# Mutations in a minibinder against Ramlibacter chemotaxis protein CheW

Target sequence: MQAVLPPNLTLVPPALALTRGFVDAPRAAATSGAPTAHDASHELRQAFRCGPLRLMVRYEDGSELTEMPPVYKLPNTPEWFLGIANLHGLLVPVFDLARFAGVQAPEPQQAYLLVLSHGDDSAGVVIEGLPRRLRILPHEHTGTDAAPQGLAPYLRGGALTAGELWLDLDRAALLDAFERALDDTLPGA

Starting binder sequence: RRRRRRRRRRLRERVRELPPLMRIIVRMLLDDPVQREQFLRFLEQRDPSDWSKTTRRLYNILREEMQ

The two are predicted to dock like this:
Amino acid sequence: MQAVLPPNLTLVPPALALTRGFVDAPRAAATSGAPTAHDASHELRQAFRCGPLRLMVRYEDGSELTEMPPVYKLPNTPEWFLGIANLHGLLVPVFDLARFAGVQAPEPQQAYLLVLSHGDDSAGVVIEGLPRRLRILPHEHTGTDAAPQGLAPYLRGGALTAGELWLDLDRAALLDAFERALDDTLPGA
Amino acid sequence: RRRRRRRRRRLRERVRELPPLMRIIVRMLLDDPVQREQFLRFLEQRDPSDWSKTTRRLYNILREEMQ
């Protein structure tokens, strides 16, 4: 009998504990001792949710995490563009990535702003709850077959880890897509 | 008017120096004086001494167009 397990009964071992042990464990390729911090950083991701989407970015791509700030909404803009935030004097355009991808999503219960990229070229995405760290092992990488059509062009791939599929965002491609899509809302020129 | 055409050319050049998403934002605001004023007040909710260089450039572009 295959039990459709209640999610809470898979706590032994918990996904968090399993993820941590998995990250530190493999000795197959590098048998000479503990993995170096340098090697580990290439596989690190910040993982987060936008609506039903499980997403991740390279660890260095997320520059700031904050509670949702005030956002100035511009009229006549797409609903996936929430507006402009003023973070410590830095202007950050704010996006709803689930809506951008064409995916229905309830309002987040615990919304945060994850700022992607750094400085004047950054953009924020609204996420549900706090991001967490994932380490993705080479064999865990997958394609993007399950990705929504509206997001697929902006993915590097995905990863299946601990039974969950996470979609790996190409930060530069995504920000370029936001730019192009917003530019299309302007009158011709 | 000759002055208006010269000012628009300088304006385009200054906007082009902004990051791409900020250029789009400025273009949205340039033809909407009500939104422009509201946005400037939104920016002023933070102390101007804390503004990034880009924030200050964008503010100056929008403020000068109001004048």

All structures and effects described here were computed by modelling each complex, and none was measured.

## Mutant 1: M28L and F42L

In the starting binder, M28 in helix 2 rested on target T77 and L186, while F42 in helix 3 covered target P70, V71, Y72, I84, A85 and N86. Changing both to leucine was predicted to be strongly deleterious, and the starting design remained the parent sequence.

L28 kept only target L186, and L42 only target Y72. Binder R46 also lost its hold on target N86. The smaller side chains may have loosened this region, although their effects could not be separated.

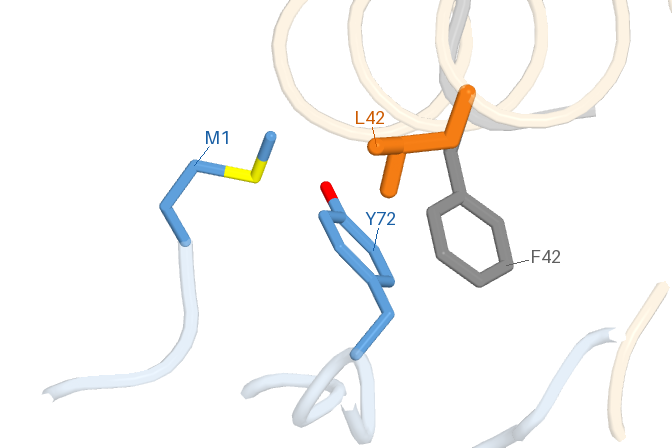
F42L near target M1 and Y72, with the old binder laid onto the new pose, the old side chain gray, the new one orange and target residues blue. Throughout, dashed lines are the polar contacts of just the one model drawn; the text follows the consensus of the predictions, so the two can differ.

## Mutant 2: I24L, D50N and L58K

I24 in helix 2 lay against target E179, L182, D183 and L186. Loop residue D50 grazed target H88 and G89, and L58 in helix 4 met target L91. The triple mutant was expected to be a weaker binder and was not kept.

L24 lost target L182, N50 remained peripheral, and K58 traded target L91 for a salt bridge with target D120. An exposed ion pair may have been poor compensation for lost nonpolar packing.

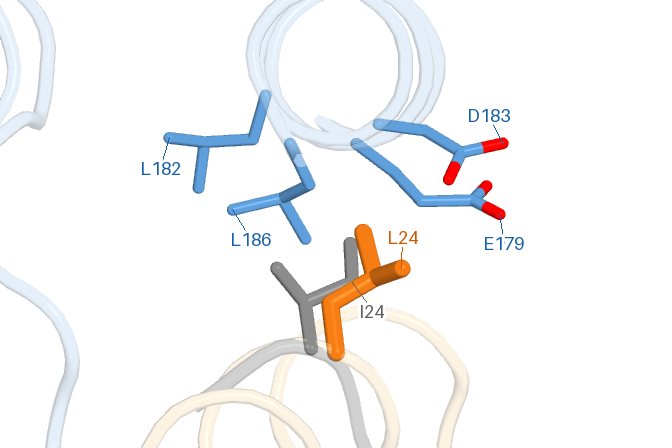
I24L beside target E179, L182, D183 and L186.

## Mutant 3: L21F, F42Y and D50Q

L21 in helix 2 sat on target P93, F95 and E179. It was mutated along with F42, on the target's Y72 and I84–N86 patch, and the peripheral D50. Computed binding stayed about level, so the parent sequence stood.

F21 reached further, to target A123 and F178. Y42 hydrogen-bonded to the backbone of target I84 and N86 but packed less broadly, and Q50 stayed at the margin. Larger aromatics appeared to fit both sites without a net gain.

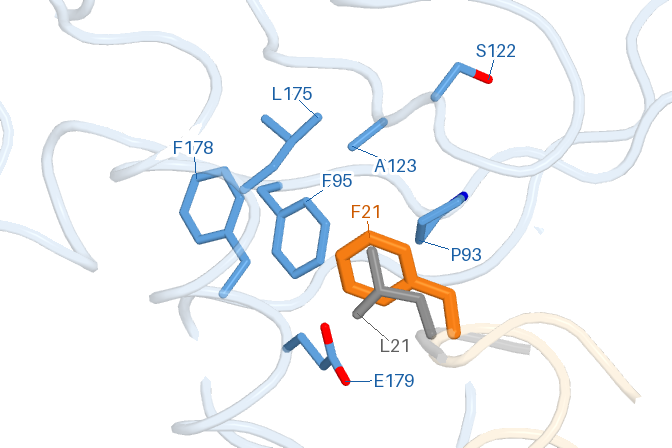
L21F among target P93, F95, A123, F178 and E179.

## Mutant 4: L43I, R46Y and T54A

L43 in helix 3 touched target L91 and made a backbone hydrogen bond to target N86. Loop residue R46 bonded to the backbone of target N86, and T54 in helix 4 to target D120. Together the mutations were predicted to be beneficial, and this mutant became the parent sequence.

I43 preserved the leucine's contacts, Y46 lay against target N86 and H88, and A54 bonded to target D120 through its backbone. Binder F42 gained a backbone hydrogen bond to target N86. A ring at position 46 may have fitted the target loop better than a flexible arginine, but no mutation was tested alone.

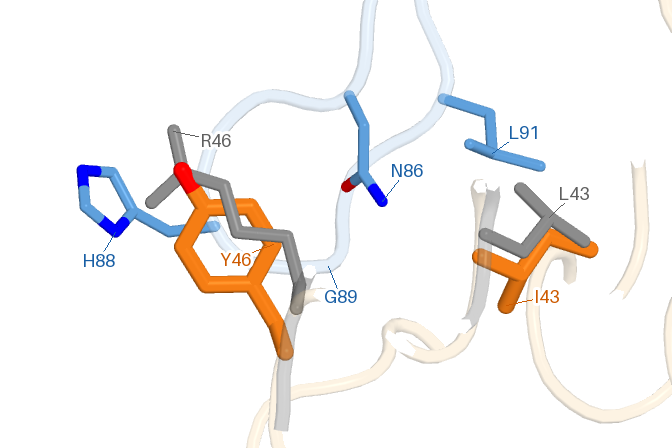
R46Y and L43I beside target N86, H88, G89 and L91.

## Mutant 5: F42K and Y46F

Binder F42 now covered target Y72, I84, A85 and N86, with Y46 alongside on target N86 and H88. The two mutations were expected to hurt binding and were dropped.

F46 reproduced the tyrosine's contacts. K42 kept its backbone bond to target N86 but packed only against target Y72. The lysine was the likelier cause, since it brought a charge to a site suited to uncharged packing.

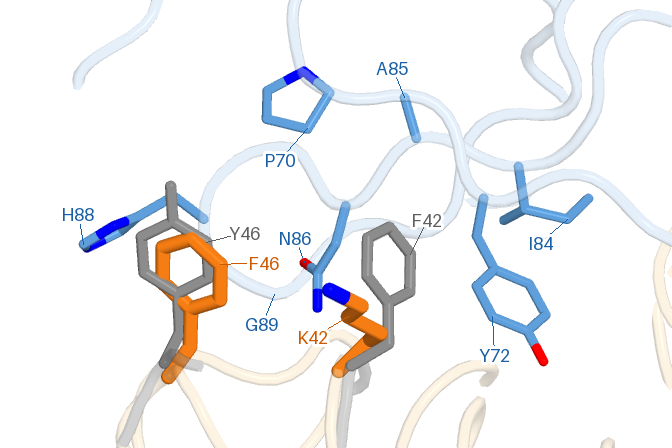
F42K and Y46F near target Y72, I84, A85, N86 and H88.

## Mutant 6: L29I and Q38M

L29 in helix 2 touched target L74, and Q38 in helix 3 both leaned on and hydrogen-bonded to target Y72. This pair was predicted to be neutral, leaving the parent sequence unchanged.

I29 only brushed target L74, while M38 stayed against target Y72 without the hydrogen bond. Neither lost interaction seemed essential.

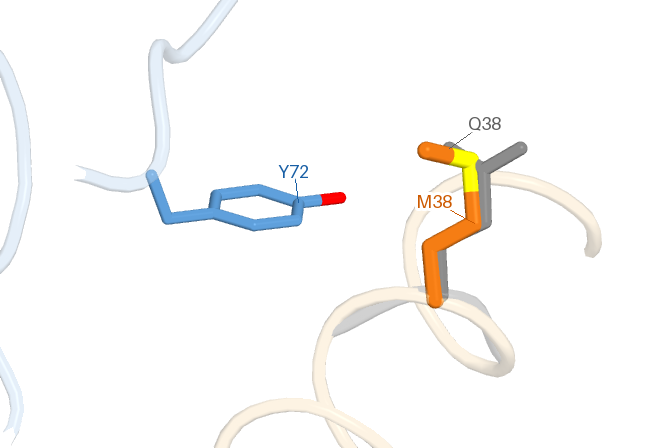
Q38M beside target Y72.

## Mutant 7: Q38K and F39Y

Next to binder Q38 and its bond with target Y72, F39 lay across target Y72, I84 and L91. Computed binding went down when both were mutated, and the mutant was set aside.

K38 lost the hydrogen bond, and Y39 lost target L91. Because M38 had managed without that bond, the added charge or the new hydroxyl near nonpolar side chains offered a more plausible explanation.

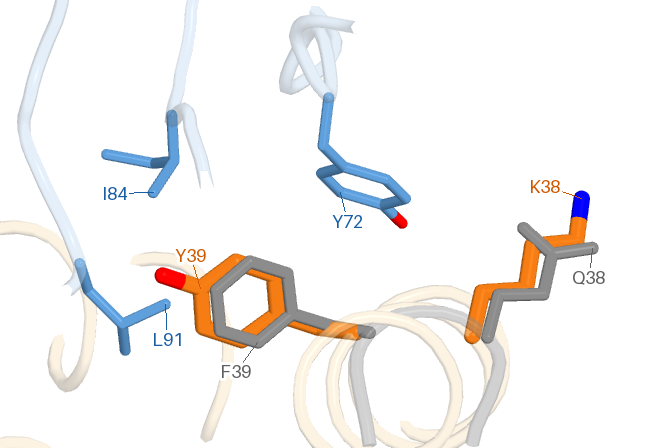
F39Y and Q38K near target Y72, I84 and L91.

## Mutant 8: M28Q and F39M

In the parent sequence, M28 reached target L74, T77, F81 and L186, and F39 spanned target Y72, I84 and L91. The double mutant was expected to bind about as well and was not adopted.

Q28 retained target L186 and hydrogen-bonded to the backbone of target P75. M39 touched only target Y72. The new bond may have offset some lost packing, and an aromatic ring was apparently not required at position 39.

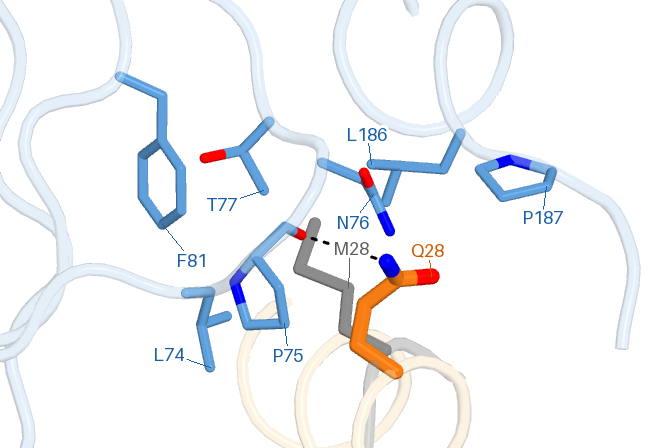
M28Q among target L74, P75, T77, F81 and L186.

## Mutant 9: M28L and F42L

The mutations of mutant 1 were made in the current parent sequence, where M28 touched target L74, T77, F81 and L186, and F42 covered target Y72 and I84–N86. Their predicted effect was neutral, and they were not retained.

L28 lost only target F81. L42 held target Y72 and N86, including the backbone bond. The contrast with mutant 1 suggested that the intervening mutations, perhaps R46Y, had made this region less dependent on the larger side chains.

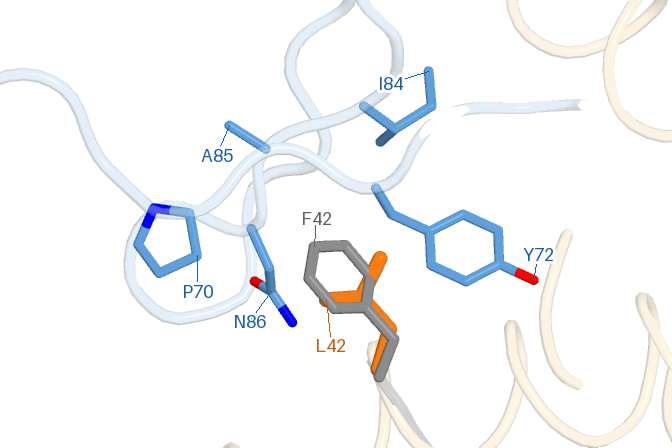
F42L near target P70, Y72, I84, A85 and N86.

## Mutant 10: M28R, F42L and S52P

Binder M28, on the target's L74 and L186 patch, and F42, on target Y72 and I84–N86, were changed along with S52. This loop serine bonded backbone to backbone with target G89 and also hydrogen-bonded to target D120. The combination was predicted to diminish binding and was discarded.

R28 gained hydrogen bonds to target T185 and the backbone of target N76, while L42 touched only target N86. P52 rested on target G89 and L90 without the serine's bonds. Proline lacks both an amide hydrogen and a hydroxyl, making it a reasonable suspect, though the arginine may have contributed.

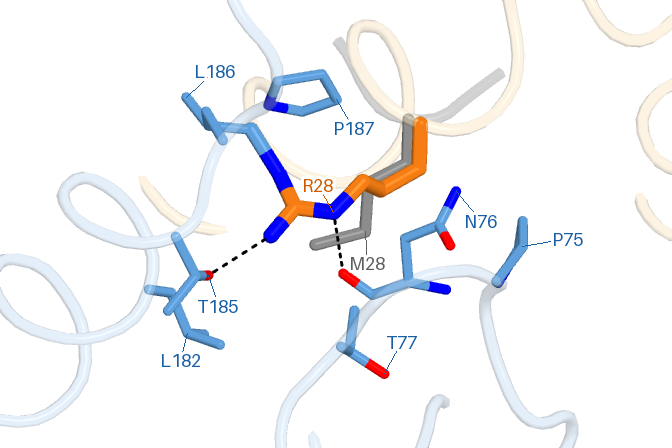
M28R near target P75, N76, T77, T185 and L186.

## Mutant 11: I24L and F42Y

Binder I24 rested on target L182 and L186, and F42 on target Y72 and I84–N86. These conservative mutations barely moved computed binding, and the parent sequence was kept.

L24 added target E179 and D183. Y42 preserved the ring's packing and hydrogen-bonded to the backbone of target P70, I84 and N86, while binder Q38 lost its bond to target Y72. The new bonds may only have repaid the cost of removing water from the hydroxyl.

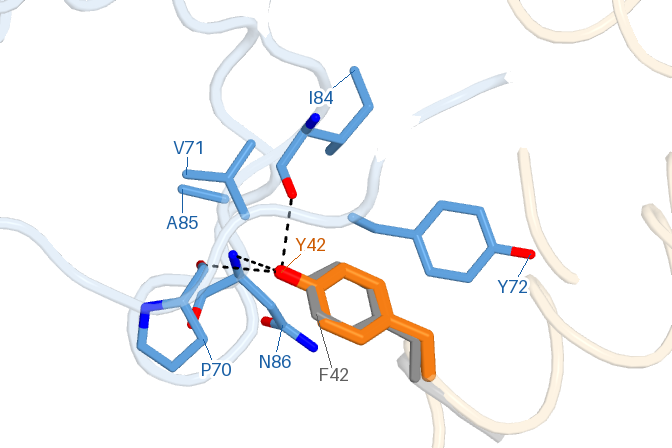
F42Y among target P70, Y72, I84, A85 and N86.

## Mutant 12: L21K and I43L

Binder L21 occupied the site formed by target P93, F95 and E179, and I43 touched target L91. A weaker binder was expected from this pair, which was not carried forward.

L43 made the same contacts as isoleucine, but K21 kept only target P93 and formed no salt bridge with target E179. A charge probably suited this largely nonpolar site poorly, consistent with its earlier tolerance of phenylalanine.

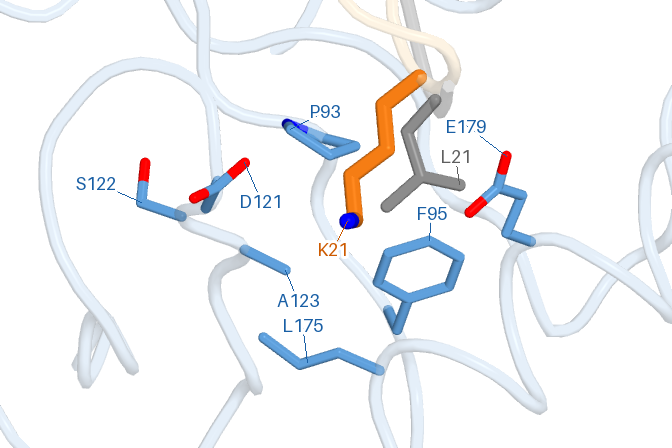
L21K near target P93, F95 and E179.

## Mutant 13: R27Y, F39E and L58I

R27 in helix 2 formed a salt bridge with target D183 and leaned on target L186. Binder F39 covered target Y72, I84 and L91, the last of which L58 grazed. Computed binding fell sharply with these mutations, and none was kept.

Y27 lost the salt bridge, E39 lost target L91, and I58 settled against it. Binder Q35 also lost its hydrogen bonds to target Y72. A carboxylate beside target I84 was plausibly the main burden, since burying an unpaired charge is costly, but it was not isolated.

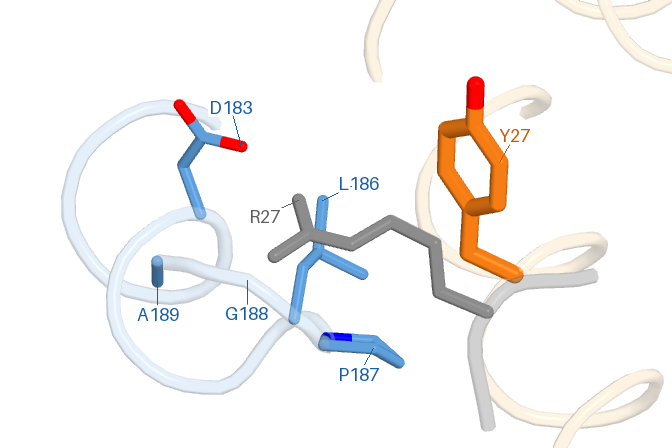
R27Y near target D183 and L186.

## Mutant 14: M22I and V26A

Both positions lay in helix 2, where M22 touched target L91 and V26 had no lasting contact with the target. The mutations were predicted to boost binding, and the mutant became the new parent sequence.

I22 only skimmed target L91, P93 and D120, and A26 stayed clear, so their own contacts did not explain the gain. Binder L21, however, reached target F178, and I24 regained target E179 and D183. Helix 2 may have seated better, perhaps aided by alanine's preference for helices.

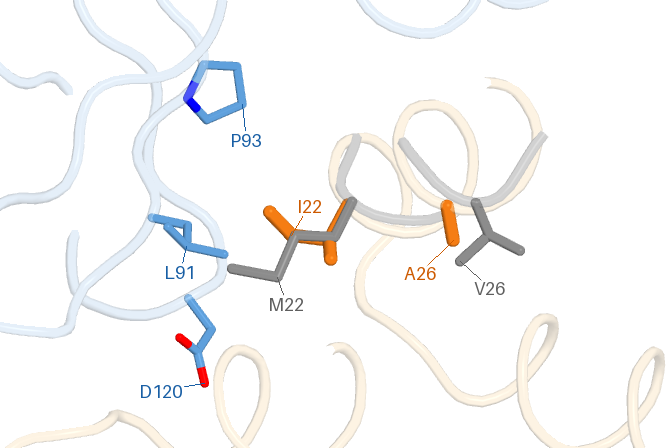
M22I and V26A with target L91, P93 and D120.

## Mutant 15: I24V, R27K and F42L

Binder I24 lay on target E179, L182, D183 and L186, R27 paired with target D183, and F42 covered target Y72 and I84–N86. The set was predicted to be neutral and did not replace the parent sequence.

V24 lost target L186, K27 maintained the salt bridge, and L42 kept target Y72 and N86. Each replacement apparently preserved enough of the original chemistry.

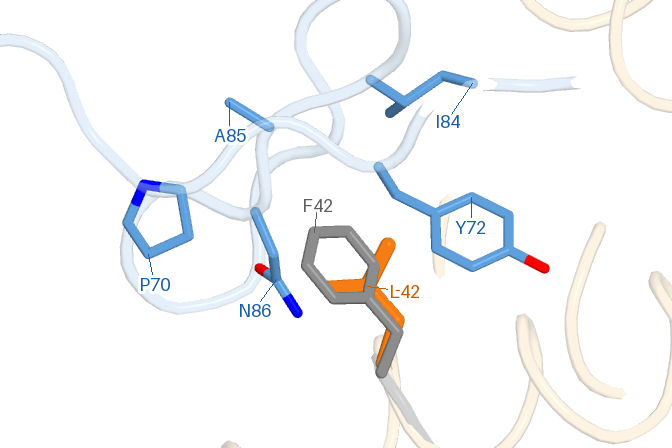
F42L beside target Y72, I84, A85 and N86.

## Mutant 16: R27K and D32N

Binder R27 engaged target D183 and L186, while loop residue D32 brushed target P75. These mutations were expected neither to help nor to hurt, and the parent sequence stayed.

N32 remained peripheral. K27 kept target L186 but this time made no salt bridge, suggesting that the ion pair contributed little and was unlikely to explain the decline in mutant 13 by itself.

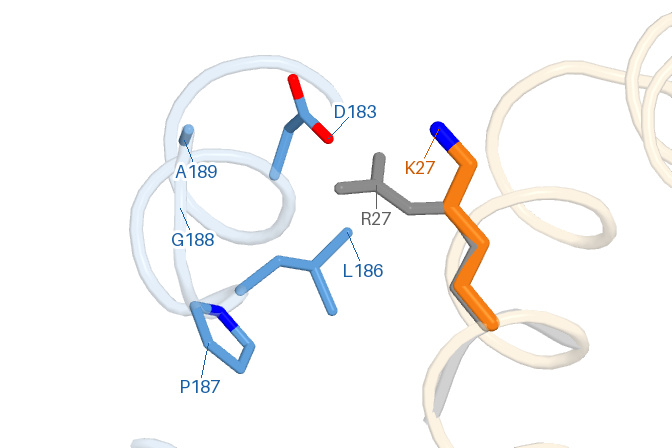
R27K near target D183 and L186.

## Mutant 17: P20N, R23I and Q35T

In helix 2, P20 rested on target E179 and R23 grazed it. Q35 in helix 3 touched target P75 and bonded to target Y72 through both backbone and side chain. The triple mutant was predicted to be deleterious and was not kept.

N20 gained a hydrogen bond to target E179, and I23 made no steady contact. T35 lay against target Y72 and P75 without the glutamine's bonds. That loss may have mattered, as may removing a rigid proline from the start of helix 2.

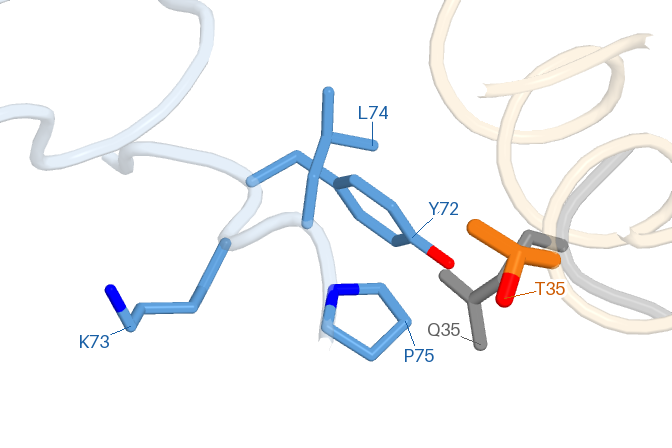
Q35T near target Y72, K73, L74 and P75.

## The final sequence and what CheW favors

The best design was mutant 14, which carried M22I, V26A, L43I, R46Y and T54A. It was expected to bind more strongly than the starting design, and its interface was predicted with confidence.

Final binder sequence: RRRRRRRRRRLRERVRELPPLIRIIARMLLDDPVQREQFLRFIEQYDPSDWSKATRRLYNILREEMQ

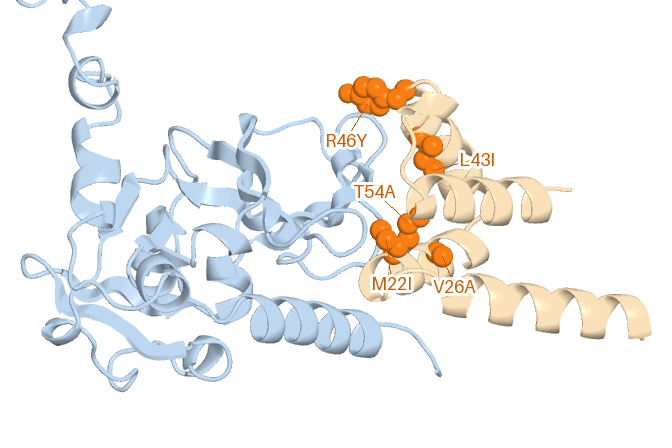
The final complex, with the target pale blue, the binder pale orange and the side chains that differ from the start as orange spheres.

The predictions favored a largely nonpolar interface carried by binder helices 2 and 3. Position 21 suited leucine or phenylalanine against target P93 and F95, position 24 an aliphatic residue against target L182, and I25 lay on target I84 and P93. Position 28 accepted methionine, leucine or glutamine near target L186. Around target Y72 and I84–N86, position 39 suited phenylalanine or methionine and position 42 an aromatic ring, with leucine tolerated once I43, Y46 and A54 were present. The pair I22 and A26 was also favored.

The polar contacts that seemed worth preserving were those of binder Q35 with target Y72 and binder S52 with target G89 and D120. The bonds made by binder R27 and Q38 appeared more dispensable.

Although mutations were always tested in combination, the predictions argued against charges at binder positions 21, 39 and 42, and less clearly at 28, 38 and 58. They also disfavored mutants with tyrosine at 39, threonine at 35 or proline at 52. Overall, they favored preserving nonpolar packing and existing backbone bonds over adding new polar contacts.